# Reading a Minibinder Interface on an E2 Ubiquitin-Conjugating Enzyme

The target is an E2 ubiquitin-conjugating enzyme from a eukaryote.

Target sequence: MATKRLRKEYVALQRNPVENIRAAPLENNILEWHYVITGTEGTPYEGGFYHGKLKFPPEYPMKPPSVIMCTPNGRFDINRRICLSMSDFHPETWNPLWAVGSILTGLYSFMLENKLTTGGVVTTEDAKRAYATASLEYNCKDKNFRVLFADLVRMQREKEKASAAPKEPVVIVID

Starting binder sequence: NAFKEMVELLEKLEDYFDEEDYEKFGEVLQKAFDLFEKNPESFPNFKGYLKYLKVQYEEELKKMQ

The predicted pose of the binder on its target:
């Protein structure tokens, strides 16, 4: 049930992409998806690439996923579940018709608000901007990020070449 | 374009999976891999998903043996 629903959601997300949002499941576990949210112009997150996870229960879509941010960002604690109306903290407000795109759109909308929640932190805008600048380099250290978002890794490598003597790092990914 | 073609192949794969038509599923899956190999820069998120589908396909073939 969850697997078939998540396959259909993957295809739907590709057919109708959500601006500033990418998501894909792990090759060996369709119940764990990784996402990247790009920060929008005019926010302290501008230029940032925020990598995280959605962990789906076998009862999905009848039960919500857990939502986790992995990238230091100044808004959410990393590697902890975030309390959202669309996450496993609030099964009473969960709507089984919501999909990965809706969940991630809601996450980014909540990220832009200053409301406190379980899994949130309070930092300055300067700290958030510093995290945004460092975000893509940080993400490239994660094996799953490198496997799922290889084009973003190449983008980071090209930025490194533009700021230093020509050098081609070799990355070998074993699955 | 190549992106639209890939999405159409993925949609066919879901249809053939629902129909349990693994011969056609395998044919379409190969087309999707071939399209990816011709245009890897056009499909930044698809390699992992196609590998996932290949594993699912192989598991269903084992059940038929």
């Amino acid at each position: 049930m969850a697997t078939k629903r998540l396959r259909k959601e993957y295809v739907a997300l590709q057919r109708n992409p959500v601006e500033n949002i990418r998501a894909a499941p792990l090759e060996n576990n369709i119940l764990e998806w990784h996402y990247v949210i790009t920060g929008t112009e005019g926010t302290p997150y501008e230029g940032g690439f925020y990598h995280g996870k959605l962990k789906f229960p076998p009862e999905y879509p009848m039960k919500p996923p857990s939502v986790i941010m992995c990238t230091p960002n100044g808004r959410f604690d990393i590697n902890r579940r975030i309390c959202l109306s669309m996450s496993d903290f609030h099964p009473e407000t969960w709507n089984p018709l919501w999909a990965v795109g809706s969940i991630l759109t809601g996450l980014y909308s909540f990220m832009l608000e200053n409301k406190l929640t379980t899994g949130g932190v309070v930092t300055t805008e300067d700290a958030k901007r510093a995290y945004a600048t460092a975000s893509l380099e940080y993400n490239c250290k994660d094996k799953n990020f490198r496997v799922l978002f290889a084009d973003l890794v190449r983008m980071q490598r090209e930025k490194e070449k533009a700021s230093a003597a020509p050098k081609e790092p070799v990355v070998i990914v074993i699955d | 374009n190549a992106f639209k073609e890939m999405v159409e192949l993925l949609e066919k794969l879901e249809d053939y999976f629902d129909e349990e038509d693994y011969e056609k599923f395998g044919e379409v899956l190969q087309k999707a891999f071939d399209l990816f190999e011709k245009n890897p820069e056009s499909f930044p998120n698809f390699k992992g998903y196609l590998k996932y589908l290949k594993v699912q396909y192989e598991e269903e073939l084992k059940k038929m043996q």

The structures and binding outcomes described here all came out of a computer model; none was measured in a laboratory.

## Trial 1: V7I

V7 sits on the binder's helix 1, where it packed against the target's Q14 and R15. The mutation V7I kept the side chain greasy and branched but made it one carbon larger.

According to the prediction, the V7I variant bound the target no differently from the working design, which at this point was the starting design and stayed so. I7 still packed on Q14 but no longer on R15. Three contacts elsewhere also dropped out: E11 with V11, E41 with R154, and the salt bridge from K51 to the target's E27. The contacts alone do not explain why these losses carried no predicted cost.

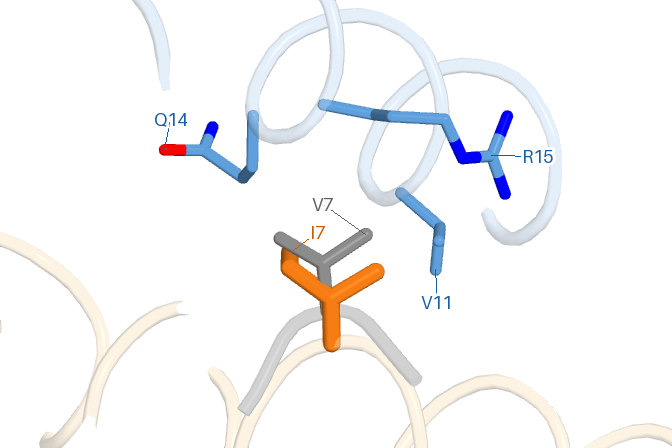
Close-up of V7I near the target's V11, Q14 and R15, with the old side chain in gray, the new one in orange and the target's residues in blue. Only one of the repeated predictions is pictured each time, with dashes for its possible hydrogen bonds; some don't hold up in repeat predictions, and the text doesn't count them.

## Trial 2: E41D

E41 lies in a loop of the binder, and its negative charge formed a salt bridge with the target's R154. The mutation E41D kept the charge on a side chain one carbon shorter.

Once E41D was introduced, the binder was predicted to become neither tighter nor weaker, so the working design was unchanged. D41 made only slight contact with R154, perhaps because of its shorter reach. Losing most of this contact did not register in the prediction, which suggests that the salt bridge contributed little.

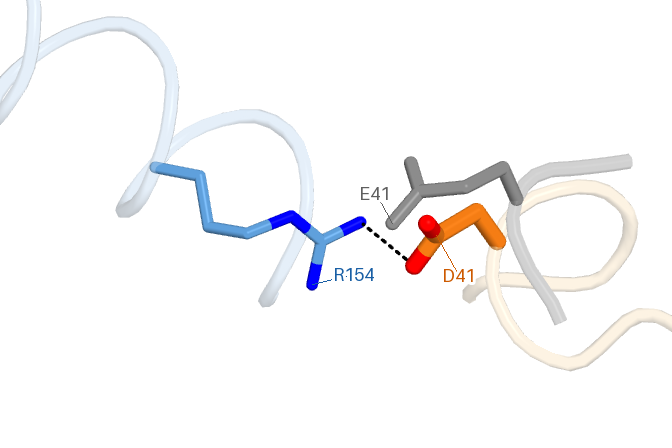
Close-up of E41D beside the target's R154.

## Trial 3: E11D

E11, on helix 1, did two jobs: it packed on the target's V11 and formed a salt bridge with R15. The mutation E11D again shortened an acid while keeping its charge.

E11D was predicted to render the binder less potent than the working design at binding the target, and it was not carried forward. The model did not settle on a reliable placement for the variant, so its new contacts cannot be read. A plausible reason is that the shorter side chain could not serve both V11 and R15 as glutamate had.

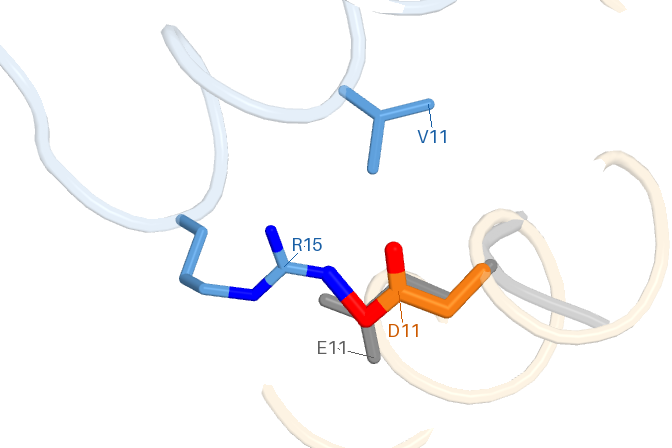
Close-up of E11D beside the target's V11 and R15.

## Trial 4: E14S

E14, one turn further along helix 1, packed on the target's R7 and formed a salt bridge with it. The mutation E14S replaced the acid with a small, uncharged, polar side chain.

Carrying E14S, the binder was predicted to form an interaction with the target that was weaker than that of the working design, so E14 stayed. Here too the model gave no dependable arrangement of contacts. The likely reason is the missing charge: serine cannot form a salt bridge with R7.

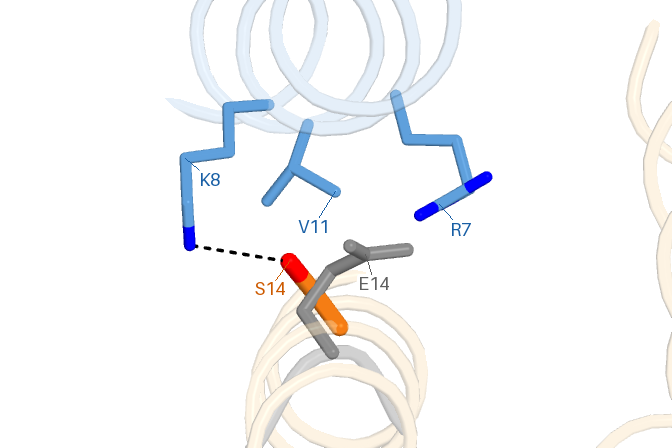
Close-up of E14S near the target's R7, K8 and V11.

## Trial 5: Y49K

Y49 is on helix 3, where its aromatic ring packed on the target's Y10 and P25. The mutation Y49K exchanged that ring for a flexible, positively charged chain.

Following Y49K, the complex with the target was predicted to be far less stable, and the working design kept its tyrosine. The model found no trustworthy pose for K49. Lysine offers no aromatic surface to Y10 and P25, and it adds positive charge to a region that already contains the target's R7; either could have contributed.

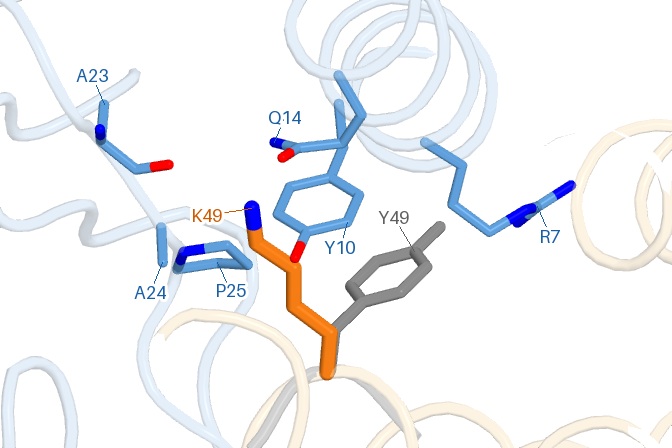
Close-up of Y49K, with the variant laid onto the earlier design's pose, near the target's R7, Y10, Q14, A23, A24 and P25.

## Trial 6: E41N

The loop residue E41 changed again, from the same working design in which it bridged to the target's R154. The mutation E41N kept the side chain polar but removed its charge.

According to the prediction, the E41N variant bound the target about as well as the working design, which was retained. N41 made only marginal contact with R154. Together with E41D, this suggests that neither the charge nor the length of glutamate was critical here.

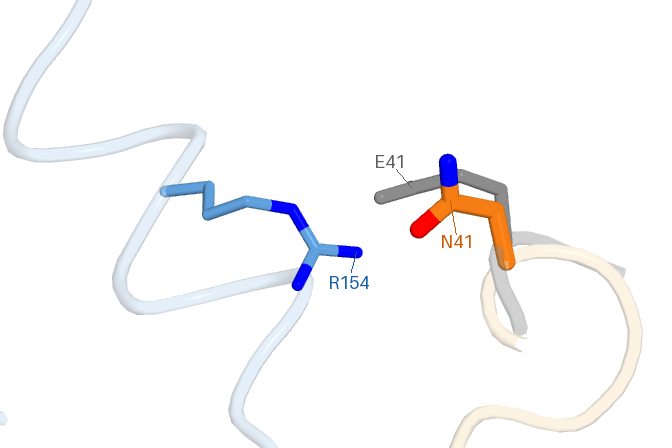
Close-up of E41N beside the target's R154.

## Trial 7: E8D

E8 is on helix 1, next to V7, and had no lasting contact with the target. The mutation E8D kept the negative charge and shortened the side chain.

Once E8D was introduced, the binder was predicted to become tighter, and D8 entered the working design. The new aspartate formed a salt bridge with the target's R15, which E11 had also engaged in the starting design. The gain probably reflects this added pairing of opposite charges.

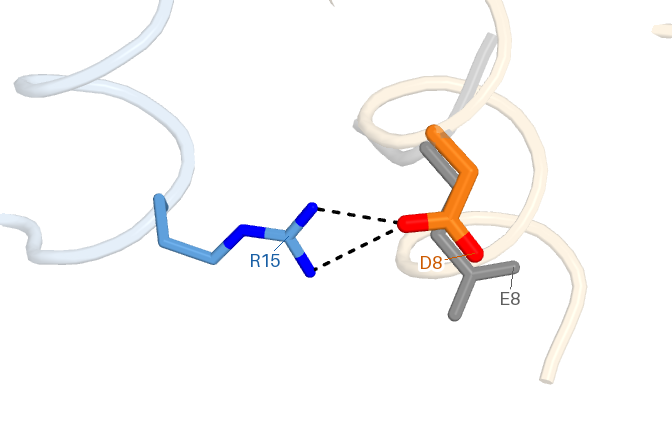
Close-up of E8D beside the target's R15.

## Trial 8: Y49F

Y49 still packed on the target's Y10 and P25. The mutation Y49F was subtler than Y49K: it kept the aromatic ring and removed only the hydroxyl group.

Y49F was predicted to render the binder far less potent than the working design at binding the target, so Y49 remained. The model again reached no firm placement. Since phenylalanine keeps the ring, the hydroxyl itself appears to matter, although no hydrogen bond from it had been seen, and its exact role stays unclear.

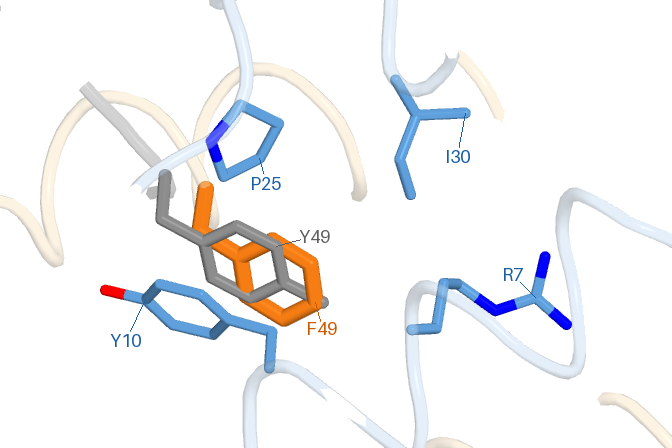
Close-up of Y49F near the target's R7, Y10, P25 and I30.

## Trial 9: V7I

The mutation V7I returned, this time in a working design that carried D8. As before, V7 packed on the target's Q14 and R15.

Carrying V7I, the binder was predicted to form an interaction with the target that was weaker than that of the working design, and V7 was kept. Yet I7 packed on the same two residues, Q14 and R15, as valine had. The contacts therefore do not account for the drop. The same mutation had been neutral before D8 was present, a reminder that a substitution's effect can depend on its background.

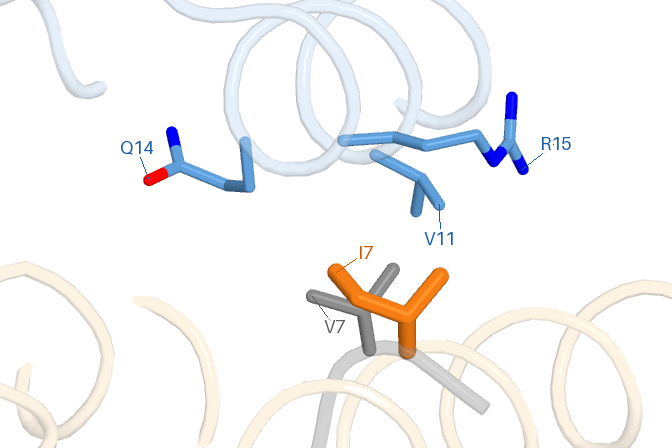
Close-up of V7I, in the design carrying D8, near the target's V11, Q14 and R15.

## Trial 10: V7E

The mutation V7E put a negatively charged side chain where valine had packed on the target's Q14 and R15.

Following V7E, the complex with the target was predicted to be far less stable, and the working design did not change. No reliable pose emerged for E7. A nearby arginine might seem to invite an acid, but the prediction suggests that this position depends on a nonpolar side chain, perhaps because burying a charge there is costly.

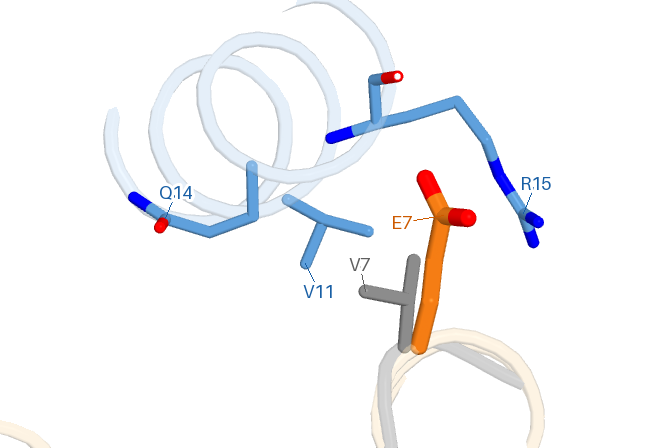
Close-up of V7E, with the variant laid onto the earlier design's pose, near the target's V11, Q14 and R15.

## Trial 11: F46D

F46, on helix 3, packed on the target's Y10 and Q14. The mutation F46D replaced a large aromatic side chain with a small, charged one.

According to the prediction, the F46D variant bound the target better than the working design, and D46 was carried forward. D46 formed a hydrogen bond to Y10, something phenylalanine's side chain cannot do, and this may explain the gain. Elsewhere, L10 gained packing on Y10, while the salt bridge between D8 and R15 was lost in this model.

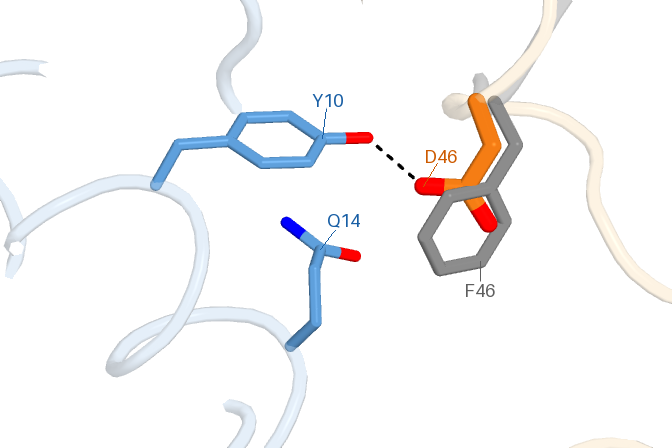
Close-up of F46D beside the target's Y10 and Q14.

## Trial 12: F17G

F17, on helix 1, packed on the target's R7. The mutation F17G removed the side chain altogether.

Once F17G was introduced, the binder was predicted to become weaker, so F17 stayed in the working design. G17 had no steady contact with the target. The simplest reading is that glycine had nothing with which to cover R7.

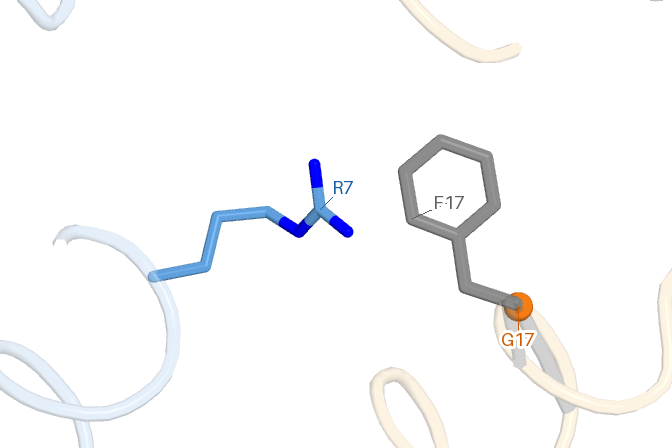
Close-up of F17G beside the target's R7.

## Trial 13: E11W

E11 packed on the target's V11 and paired with R15. The mutation E11W exchanged the acid for a bulky, uncharged aromatic side chain.

E11W was predicted to render the binder less potent than the working design at binding the target, and E11 was retained. W11 packed on K8 and V11 but had no salt bridge with R15. The extra bulk apparently did not make up for the lost charge. The salt bridge from K51 to the target's E27 also disappeared, so the cause may not be purely local.

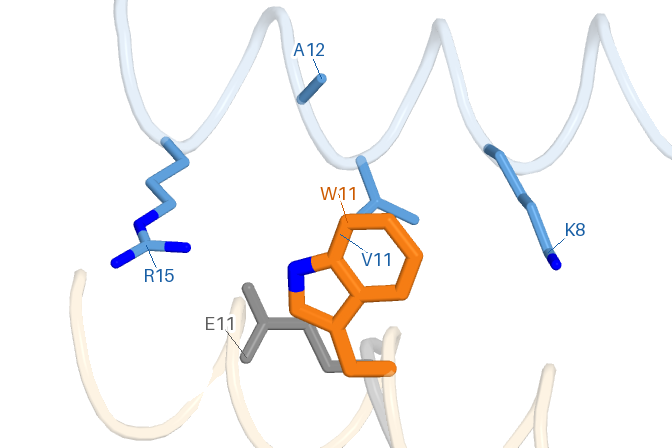
Close-up of E11W near the target's K8, V11, A12 and R15.

## Trial 14: G48V

G48, on helix 3, made only fleeting contact with the target's E27. The mutation G48V added a compact, nonpolar side chain.

Carrying G48V, the binder was predicted to form an interaction with the target that was stronger than that of the working design, and V48 joined it. V48 packed on E27, V147 and L148. Its greasy surface probably suited the two nonpolar residues, and the gain came even though K51 lost its salt bridge with E27.

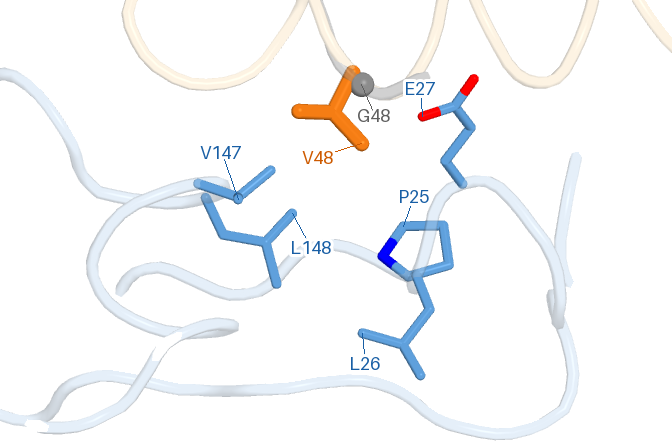
Close-up of G48V near the target's P25, L26, E27, V147 and L148.

## Trial 15: F17M

F17 was still packed on the target's R7. The mutation F17M replaced the aromatic ring with a long, flexible, nonpolar chain.

Following F17M, the complex with the target was predicted to be about equally stable, and the working design kept F17. M17 packed on R7 as phenylalanine had. Set beside F17G, this suggests that the position needs nonpolar bulk rather than an aromatic ring.

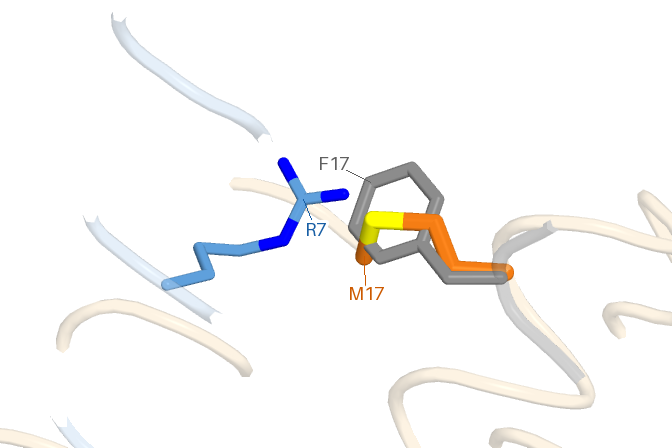
Close-up of F17M beside the target's R7.

## Trial 16: N45R

N45, near the start of helix 3, formed a hydrogen bond to the target's R22, while its backbone formed another to Y10. The mutation N45R introduced a much longer, positively charged side chain.

According to the prediction, the N45R variant bound the target better than the working design, and R45 was adopted. The backbone bond to Y10 remained. The new side chain formed a salt bridge with D151, hydrogen-bonded to the backbone of L148, and packed on R22, A24, L148 and F149. Its reach and charge probably outweighed the cost of sitting close to R22, which is also positive. Elsewhere, E41 packed on R154 and the backbone of D46 bonded to Y10, but V48 lost V147 and the binder's K4 lay near the like-charged R15.

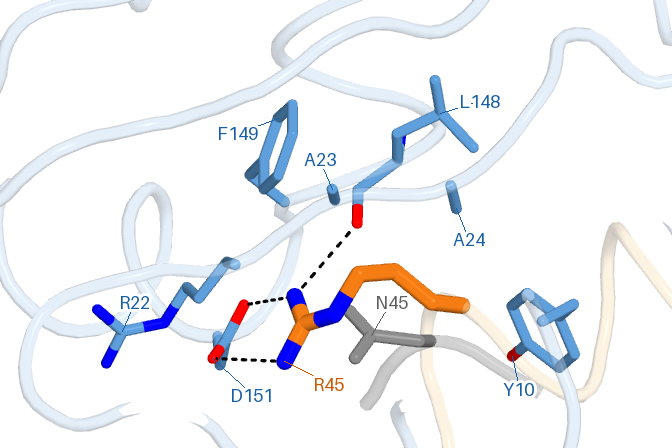
Close-up of N45R near the target's Y10, R22, A23, A24, L148, F149 and D151.

## The final design

The overall best was this last working design, which carried E8D, F46D, G48V and N45R. It was predicted to bind far better than the starting design.

Final binder sequence: NAFKEMVDLLEKLEDYFDEEDYEKFGEVLQKAFDLFEKNPESFPRDKVYLKYLKVQYEEELKKMQ

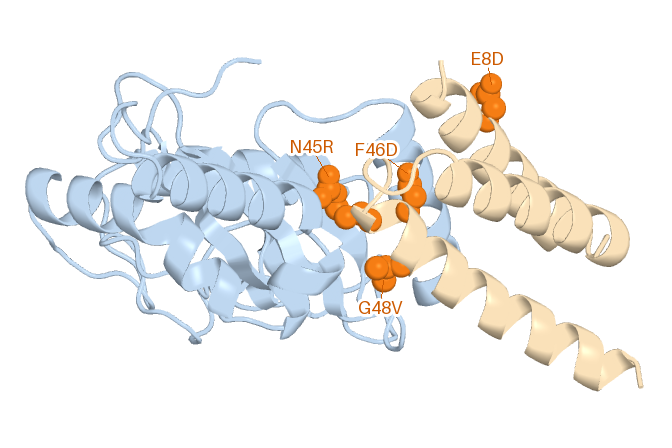
The whole final complex, with the target in pale blue, the binder in pale orange and the side chains that differ from the start as orange spheres.

## What this target wants from a binder

The predictions favor a helix 1 that brings acids to the target's basic patch. Glutamate is preferred at position 11, facing V11 and R15, and at 14, facing R7. Aspartate is preferred at 8, where its salt bridge with R15 was present in the final model, though not in every intermediate one. Between these acids, position 7 calls for a nonpolar side chain: valine is the safest choice, isoleucine was neutral or worse depending on background, and glutamate was strongly disfavored. Position 17 needs nonpolar bulk over R7, from phenylalanine or methionine, not glycine.

On helix 3, tyrosine at position 49 looks essential, since both lysine and phenylalanine were predicted to be far worse. Around it, the predictions favor aspartate at 46 to hydrogen-bond with Y10, valine at 48 to pack near L148, and arginine at 45 to reach D151. Each of these three helped when added alone to the working design of the time, but their benefits in other backgrounds are untested. Position 41 is forgiving: aspartate and asparagine both matched glutamate.

The main things to avoid are shortening or neutralizing the acid at 11, removing the charge at 14, placing a charge at 7, and altering the tyrosine at 49.